# Fitting a nanobody to Clostridial GrdX

This site on GrdX, a protein from Clostridia, poses a mixed chemical problem. Aromatic and aliphatic side chains lie beside lysines and an aspartate, so a binder must cover greasy surface without stranding a charge.

Target sequence: MKTGEYTVITNNPYFLKEPVKGEIRYMNFPPMKILTEARDLIHKGYILITHPLVGGIKPNQTPYRTVILSAGPGPVDIDSVRVIGDSILIMEKFLKVKPIPPMADDIKKDLAFMDYTLIKEALESR

Starting nanobody: QVQLQESGGGSVQPGGSLTLSCAASGYTDRPVSMGWFRQAPGKENEGVAAIDVVVDLETYADSVKGRFTISRDNAKDTVYLRMNSLKPEDTAIYYCASEAVNVEVLSELEYWGQGTQVTVSS

Computed backbone of the complex, before any changes:
């Protein structure tokens, strides 16, 4: 299962059906909690591989969030700390404007697949 | 928030069959994953079967594979557990749970009602 040193933190169940390389840490949490879990690991020396808000969808318009970390534990990476902190603030801003709406099953299927495909392509290009 | 009602339990002889039902209501966002766990007296909860309709994933405990089938009727927001070839060790209270993607996650959820008793004895 583990390949290389990637850690995938996600609430997207598609990663349980079709795993990618790395360690999958699935958590049935809201997207904000996924970001804060990633932040806690970054403070232990894990390094961001993907931008936490990567994708073409506003953070409050999808229930799914996936963050990929590498290396760690180790020395704290200052750039990763800055990026995850900024991402949390951006997510808070969007959620204050409008919470993530209820969605039909077919919309959730599409969003889960889009998130998975984006992450898989990012991992395969490395 | 989500309310789950289990039904369909009863007593059967070994080799018999039962179908359990779990109806979901009271939600604002439809739960996409549901499942069953069971608890025999003096034992820890055991995940039995789970279904997630977003990723079309069904999972089963090794002890029930080939004998139990989970299914979902989205029109009625109802999940079923068809139990065939029942054995005395299947005797337990069966509980329905929501937001469980697979049987490993089921064991971490809080109980959602009274459960339904299944008894397999000669």
């Amino acid at each position: 299962m583990k390949t290389g040193e990637y850690t995938v933190i996600t609430n997207n169940p598609y990663f349980l059906k079709e795993p990618v390389k790395g360690e999958i840490r699935y958590m049935n949490f809201p997207p904000m909690k996924i970001l804060t879990e990633a932040r806690d690991l970054i403070h232990k020396g894990y390094i961001l591989i993907t931008h936490p808000l990567v994708g073409g969808i506003k953070p409050n318009q999808t229930p799914y969030r996936t963050v990929i970390l590498s290396a760690g534990p180790g020395p704290v990476d200052i750039d990763s700390v800055r990026v995850i902190g900024d991402s949390i603030l951006i997510m808070e801003k969007f959620l204050k404007v409008k919470p993530i709406p209820p969605m039909a099953d077919d919309i959730k299927k599409d969003l889960a697949f889009m998130d998975y495909t984006l992450i898989k392509e990012a991992l395969e290009s490395r | 928030q989500v309310q789950l009602q289990e039904s369909g339990g009863g007593s059967v002889q070994p080799g018999g069959s039962l179908t359990l039902s779990c109806a979901a209501s009271g939600y604002t966002d439809r739960p996409v994953s549901m499942g069953w766990f069971r608890q025999a007296p003096g034992k820890e909860n055991e995940g039995v079967a789970a279904i997630d309709v977003v990723v079309d994933l069904e999972t089963y405990a090794d002890s029930v594979k080939g004998r139990f089938t989970i299914s979902r009727d989205n029109a009625k927001d109802t999940v079923y557990l068809r139990m065939n070839s029942l054995k005395p060790e299947d005797t337990a209270i069966y509980y329905c749970a929501s937001e469980a993607v697979n049987v490993e996650v089921l064991s971490e959820l809080e109980y959602w009602g009274q459960g339904t008793q299944v008894t397999v004895s000669s």

Every structure and outcome here is a model's prediction, not a laboratory measurement. Numbering runs sequentially along each chain rather than following an antibody scheme. Each round alters the reference, meaning the best design so far. Residues belong to the binder unless marked as the target's.

## The three binding loops

Round 1. R30 forms a salt bridge with target D105, E99 makes a backbone hydrogen bond with target N28, and N102 grazes target L16. Is R30->F + E99->R + N102->L a predicted upgrade?

Result: No, a predicted downgrade. The model finds no reliable pose. Reversing the charge at 99 may hurt, but no swap is tested alone.

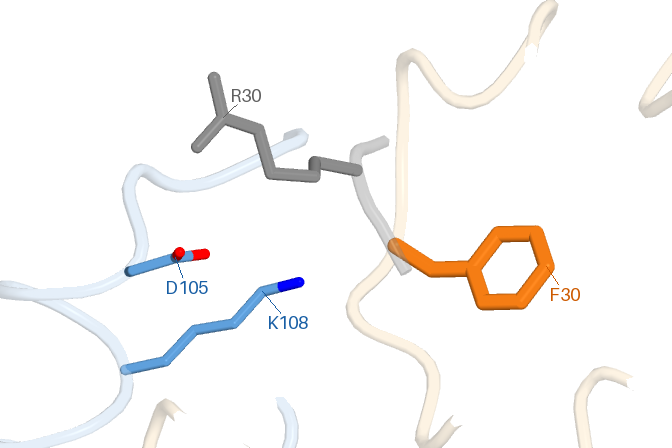
R30->F is overlaid on the earlier pose near target D105 and K108, with the old side chain gray, the new orange and target residues blue. Dashes in these pictures mark polar contacts in a single prediction; the description keeps to bonds found in a majority of the models.

Round 2. D52 brushes target P13, while V101 rests against target L16 and Y26. Is D52->E + V101->P expected to bind better, worse or the same?

Result: Better in the model, making it the reference. E52 now packs against target P13, probably through its longer reach. P101 keeps the valine's partners, and L57 gains contact with target L16.

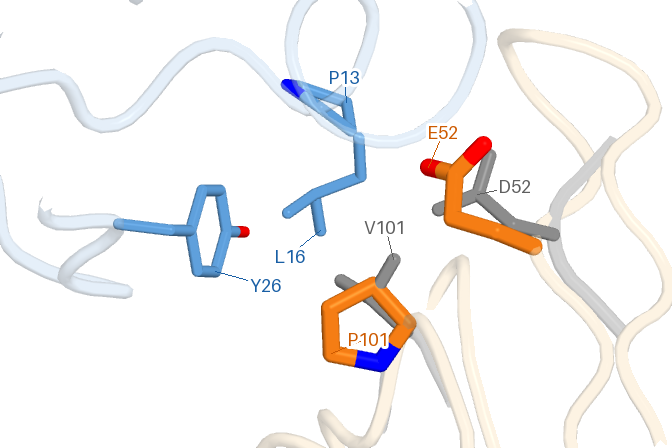
D52->E + V101->P near target P13, L16 and Y26.

## CDR2 and its surroundings

Round 3. E52 leans on target P13. V55 nestles against target P13, Y14 and K17, with a backbone hydrogen bond to the last. Does E52->Y + V55->E make the modelled binder stickier?

Result: No, it is predicted to be far less sticky, and its placement is uncertain. Burying a carboxylate against proline and tyrosine is probably costly, though the bulky Y52 could also interfere.

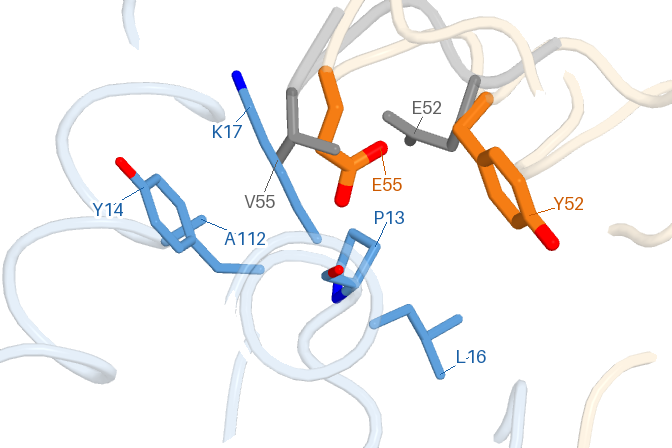
E52->Y + V55->E overlaid on the earlier pose near target P13, Y14 and K17.

Round 4. V55 sits as before, D56 pairs with target K109, L57 covers target L16 and K17, and V105 has no lasting contact. Good or bad for predicted binding: V55->E + D56->H + L57->F + V105->I?

Result: Very bad, with no trustworthy pose. Charge at 55 is again a suspect, although the swaps also remove a salt bridge partner.

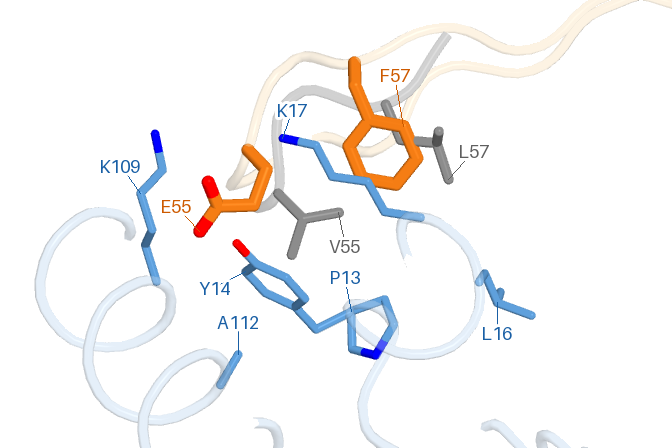
V55->E + L57->F overlaid on the earlier pose near target P13, Y14, L16 and K17.

Round 5. V32 skims target D105 and K108, V54 lies against target K108 and K109, and N102 grazes target L16. Is V32->N + V54->I + N102->T expected to bind worse?

Result: No, the prediction is better, and this becomes the reference. N32 hydrogen-bonds to target K108, I54 extends its packing to target D105, and T102 remains peripheral. An amide suits a lysine's charged tip, which may explain the gain.

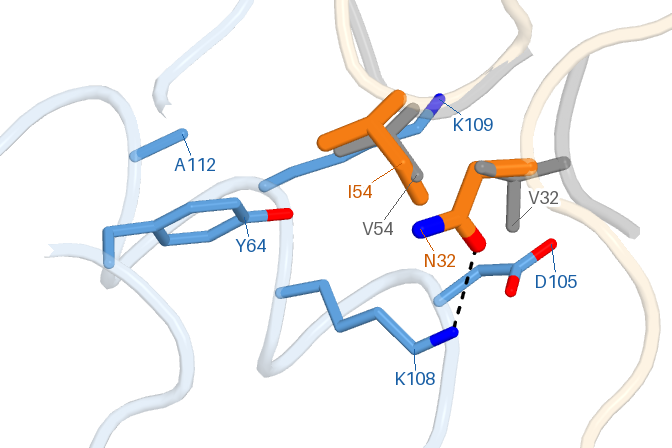
V32->N + V54->I near target D105, K108 and K109.

Round 6. I54 spans target D105, K108 and K109, V55 sits on target P13, Y14 and K17, and P101 meets target L16 and Y26. How does the model rate I54->A + V55->L + P101->G: better binder, worse or equivalent?

Result: A far worse predicted binder, without a convincing pose. Two swaps strip away packing surface and the third reshapes it, so several contacts may suffer together.

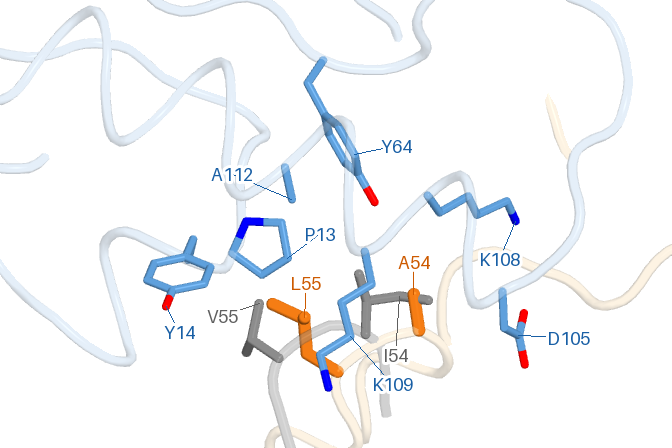
I54->A + V55->L near target P13, Y14, K108 and K109.

## Where CDR1 and CDR2 meet the target

Round 7. S33 has no consistent target contact. Is S33->I a predicted upgrade?

Result: No, a steep predicted downgrade. The binder shifts, I33 only brushes target Y26, and P101 loses target L16 and Y26. The added bulk seems to displace useful packing without replacing it.

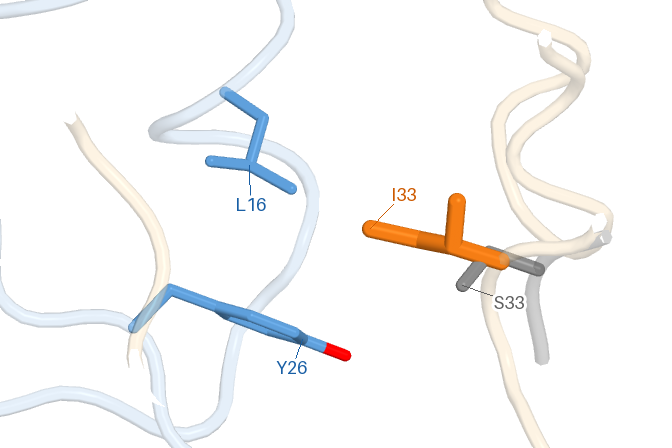
S33->I near target L16 and Y26, with the old binder overlaid on the new pose.

Round 8. L57 covers target L16 and K17. Should L57->P bind better, worse or the same in the model?

Result: Much worse, and no dependable pose emerges. Proline shortens the side chain and restricts the backbone, either of which could upset CDR2.

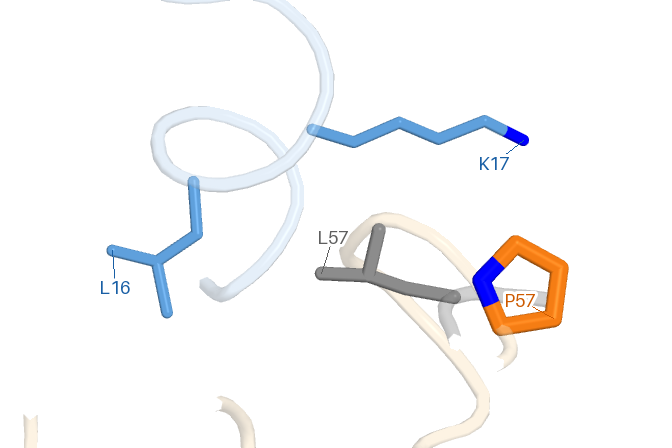
L57->P overlaid on the earlier pose near target L16 and K17.

Round 9. I54 spans target D105, K108 and K109, and P101 meets target L16 and Y26. Does I54->V + P101->V make the modelled binder stickier?

Result: No, about equally sticky by prediction, so the reference stays. V54 keeps both lysines and V101 keeps the proline's partners, though E99 stops packing against target N28. Similar nonpolar groups apparently suffice.

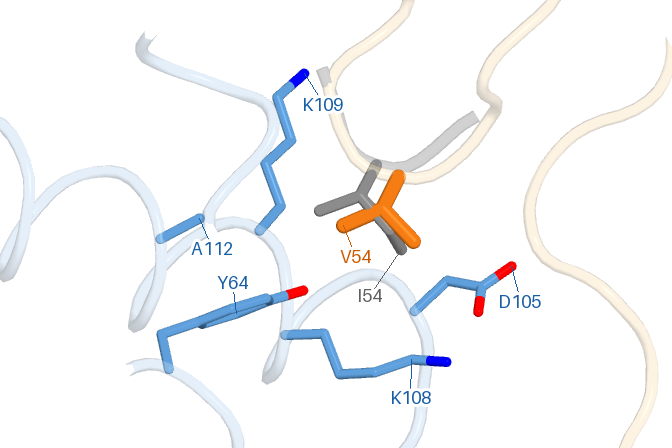
I54->V near target D105, K108 and K109.

Round 10. D29 grazes target P102, E52 leans on target P13, I54 spans target D105, K108 and K109, and E99 rests against target N28. Good or bad for predicted binding: D29->N + E52->T + I54->S + E99->R?

Result: Very bad, and the model cannot place the binder confidently. Losing three acids near a lysine-bearing site could hurt, as could making 54 small and polar.

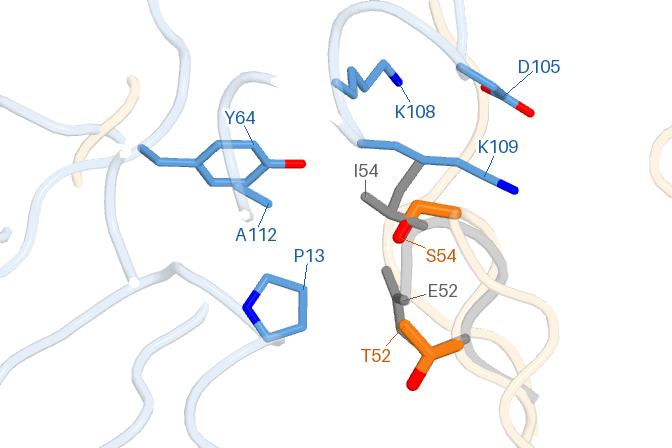
E52->T + I54->S overlaid on the earlier pose near target P13, K108 and K109.

Round 11. In the current reference, R30 only skims target K108. Is R30->G expected to bind worse?

Result: No, it is predicted to bind better and becomes the reference. G30 makes no steady contact. Removing a positive charge near lysine, or freeing the loop, may help, but the contacts do not settle it.

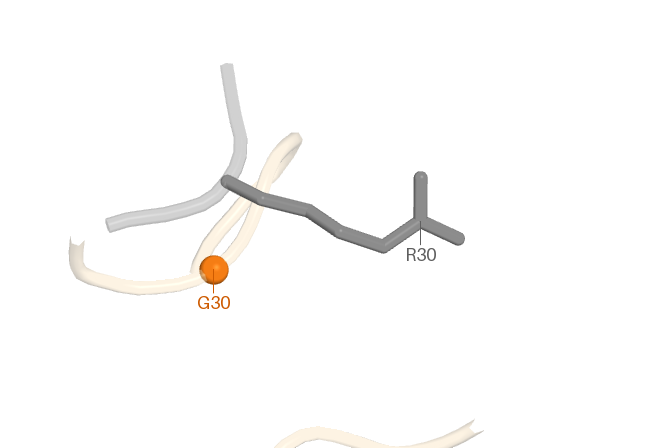
R30->G, with no target residue close enough to draw.

Round 12. S33 still lacks a steady partner. With G30 in place, does the model rate S33->I better, worse or equivalent?

Result: A far worse predicted binder. The pose moves and R72 gains a salt bridge with target D105, but P101 loses target L16 and Y26, and T102 loses target L16. I33 merely grazes that patch, probably leaving it poorly covered.

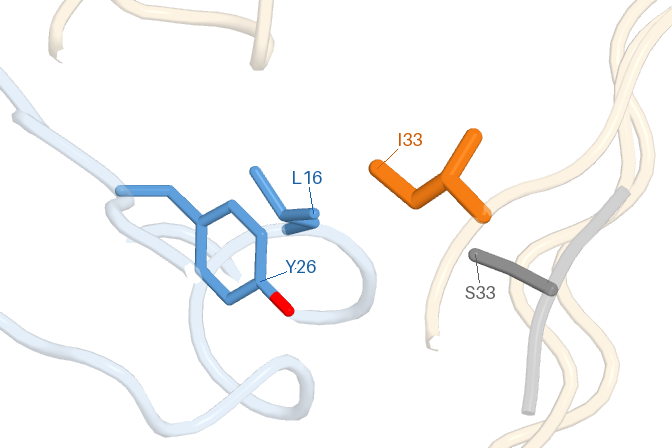
S33->I near target L16 and Y26.

## CDR3 and its neighboring loops

Round 13. S33, V103 and L109 all lack stable target contacts. Is S33->I + V103->F + L109->W a predicted upgrade?

Result: Yes, a predicted upgrade, and the new reference. The pose shifts and P101 again leaves target L16 and Y26, but now F103 covers them. I33 packs against target N28, N32 hydrogen-bonds to it, and D29 settles on target P102. R72 pairs with target D105, while D56 loses its salt bridge to target K109.

The phenylalanine plausibly fills the gap that I33 alone creates. W109 makes no steady contact, though an indirect contribution remains possible.

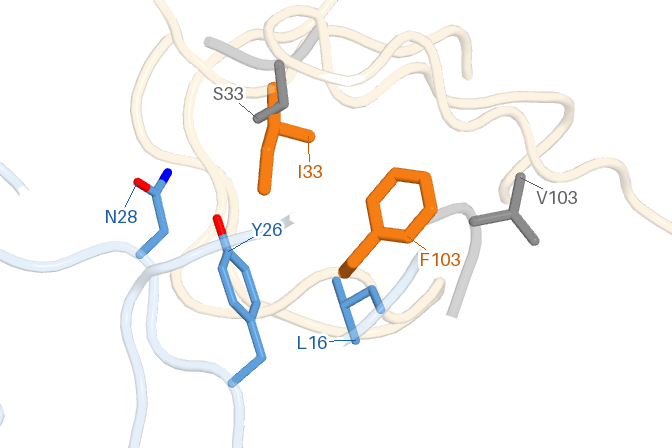
S33->I + V103->F near target L16, Y26 and N28, with the old binder overlaid on the new pose.

Round 14. I54 still spans target D105, K108 and K109. Is I54->V expected to bind better, worse or the same?

Result: About the same in the model, so I54 stays. Valine gives up target D105 but retains the lysines, suggesting that their greasy stems are the more important partners.

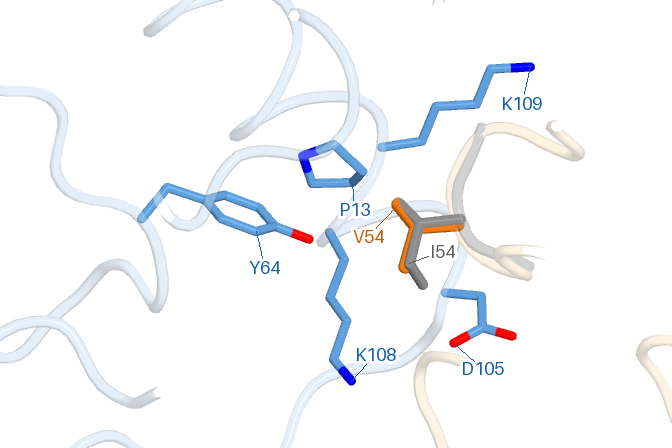
I54->V near target D105, K108 and K109.

Round 15. I54 holds those same partners, and F103 covers target L16 and Y26. P101 now rests on target F29 and shares a backbone-to-backbone hydrogen bond with target N28. Does I54->P + P101->G + F103->W make the modelled binder stickier?

Result: No, far less sticky by prediction, with no credible pose. Stiffening one loop, loosening another and enlarging a ring could each spoil the fit.

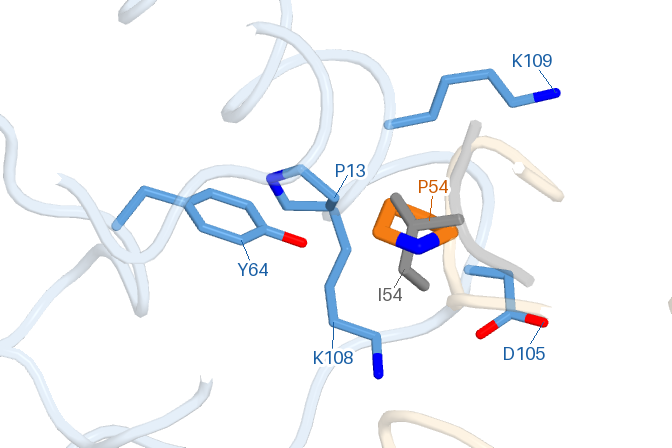
I54->P near target D105, K108 and K109.

Round 16. E58, V105, S107 and E110 make no persistent contact with the target. Good or bad for predicted binding: E58->P + V105->L + S107->A + E110->K?

Result: Good, and the reference takes all these swaps. None of the new residues steadily touches the target, so contacts do not explain the predicted gain. Loop shape may be involved.

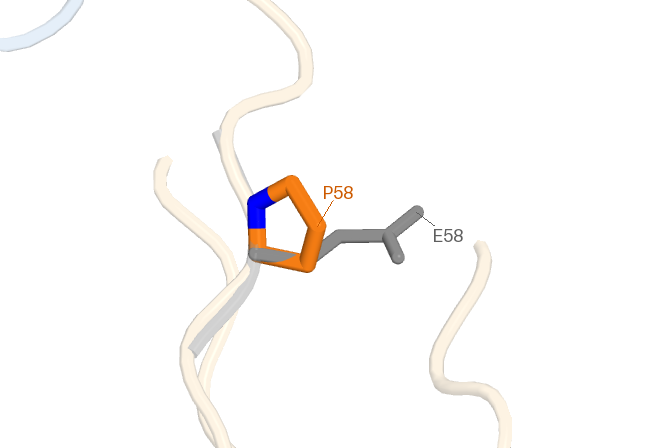
E58->P, with no target residue close enough to draw.

Round 17. I54 spans target D105, K108 and K109, P101 engages target N28 and F29, and F103 covers target L16 and Y26. Is I54->T + P101->S + F103->L expected to bind worse?

Result: Yes, the prediction is worse. T54 keeps only the lysines, S101 keeps the backbone bond but loses target F29, and L103 loses target Y26. Since valine at 54 drops target D105 harmlessly, the lost aromatic packing or threonine's polarity are likelier causes.

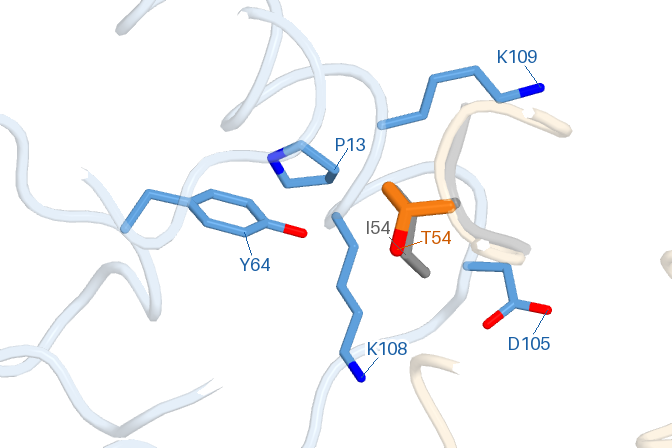
I54->T near target D105, K108 and K109.

## What GrdX wants from a binder

The round 16 design is the overall best, with a confidently modelled interface and far better predicted binding than the start.

Final nanobody: QVQLQESGGGSVQPGGSLTLSCAASGYTDGPNIMGWFRQAPGKENEGVAAIEVIVDLPTYADSVKGRFTISRDNAKDTVYLRMNSLKPEDTAIYYCASEAPTFELLAEWKYWGQGTQVTVSS

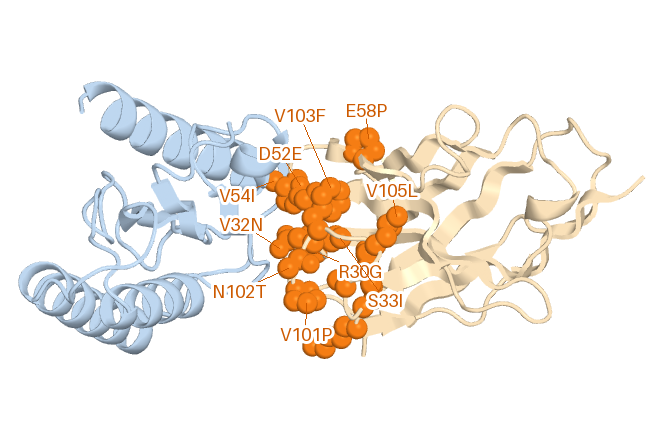
The final complex, with the target pale blue, the binder pale orange and side chains that differ from the start as orange spheres.

The predictions favor nonpolar cover on the target's exposed carbon. That means isoleucine or valine at 54 against target K108 and K109, valine at 55 on target P13 and Y14, and leucine at 57 on target L16. In the final pose, F103 covers target L16 and Y26, and P101 rests on target F29.

Polar contacts complete the modelled fit. N32, E99 and the backbone at 100 and 101 hydrogen-bond with target N28, while D29 pairs with target K108 and R72 with target D105. Glycine is preferred to arginine at 30.

The predictions argue against proline at 57, and against isoleucine at 33 unless something else covers target L16 and Y26. Glutamate at 55, arginine at 99, glycine at 101 and small or polar residues at 54 also look risky, though each appears only alongside other swaps.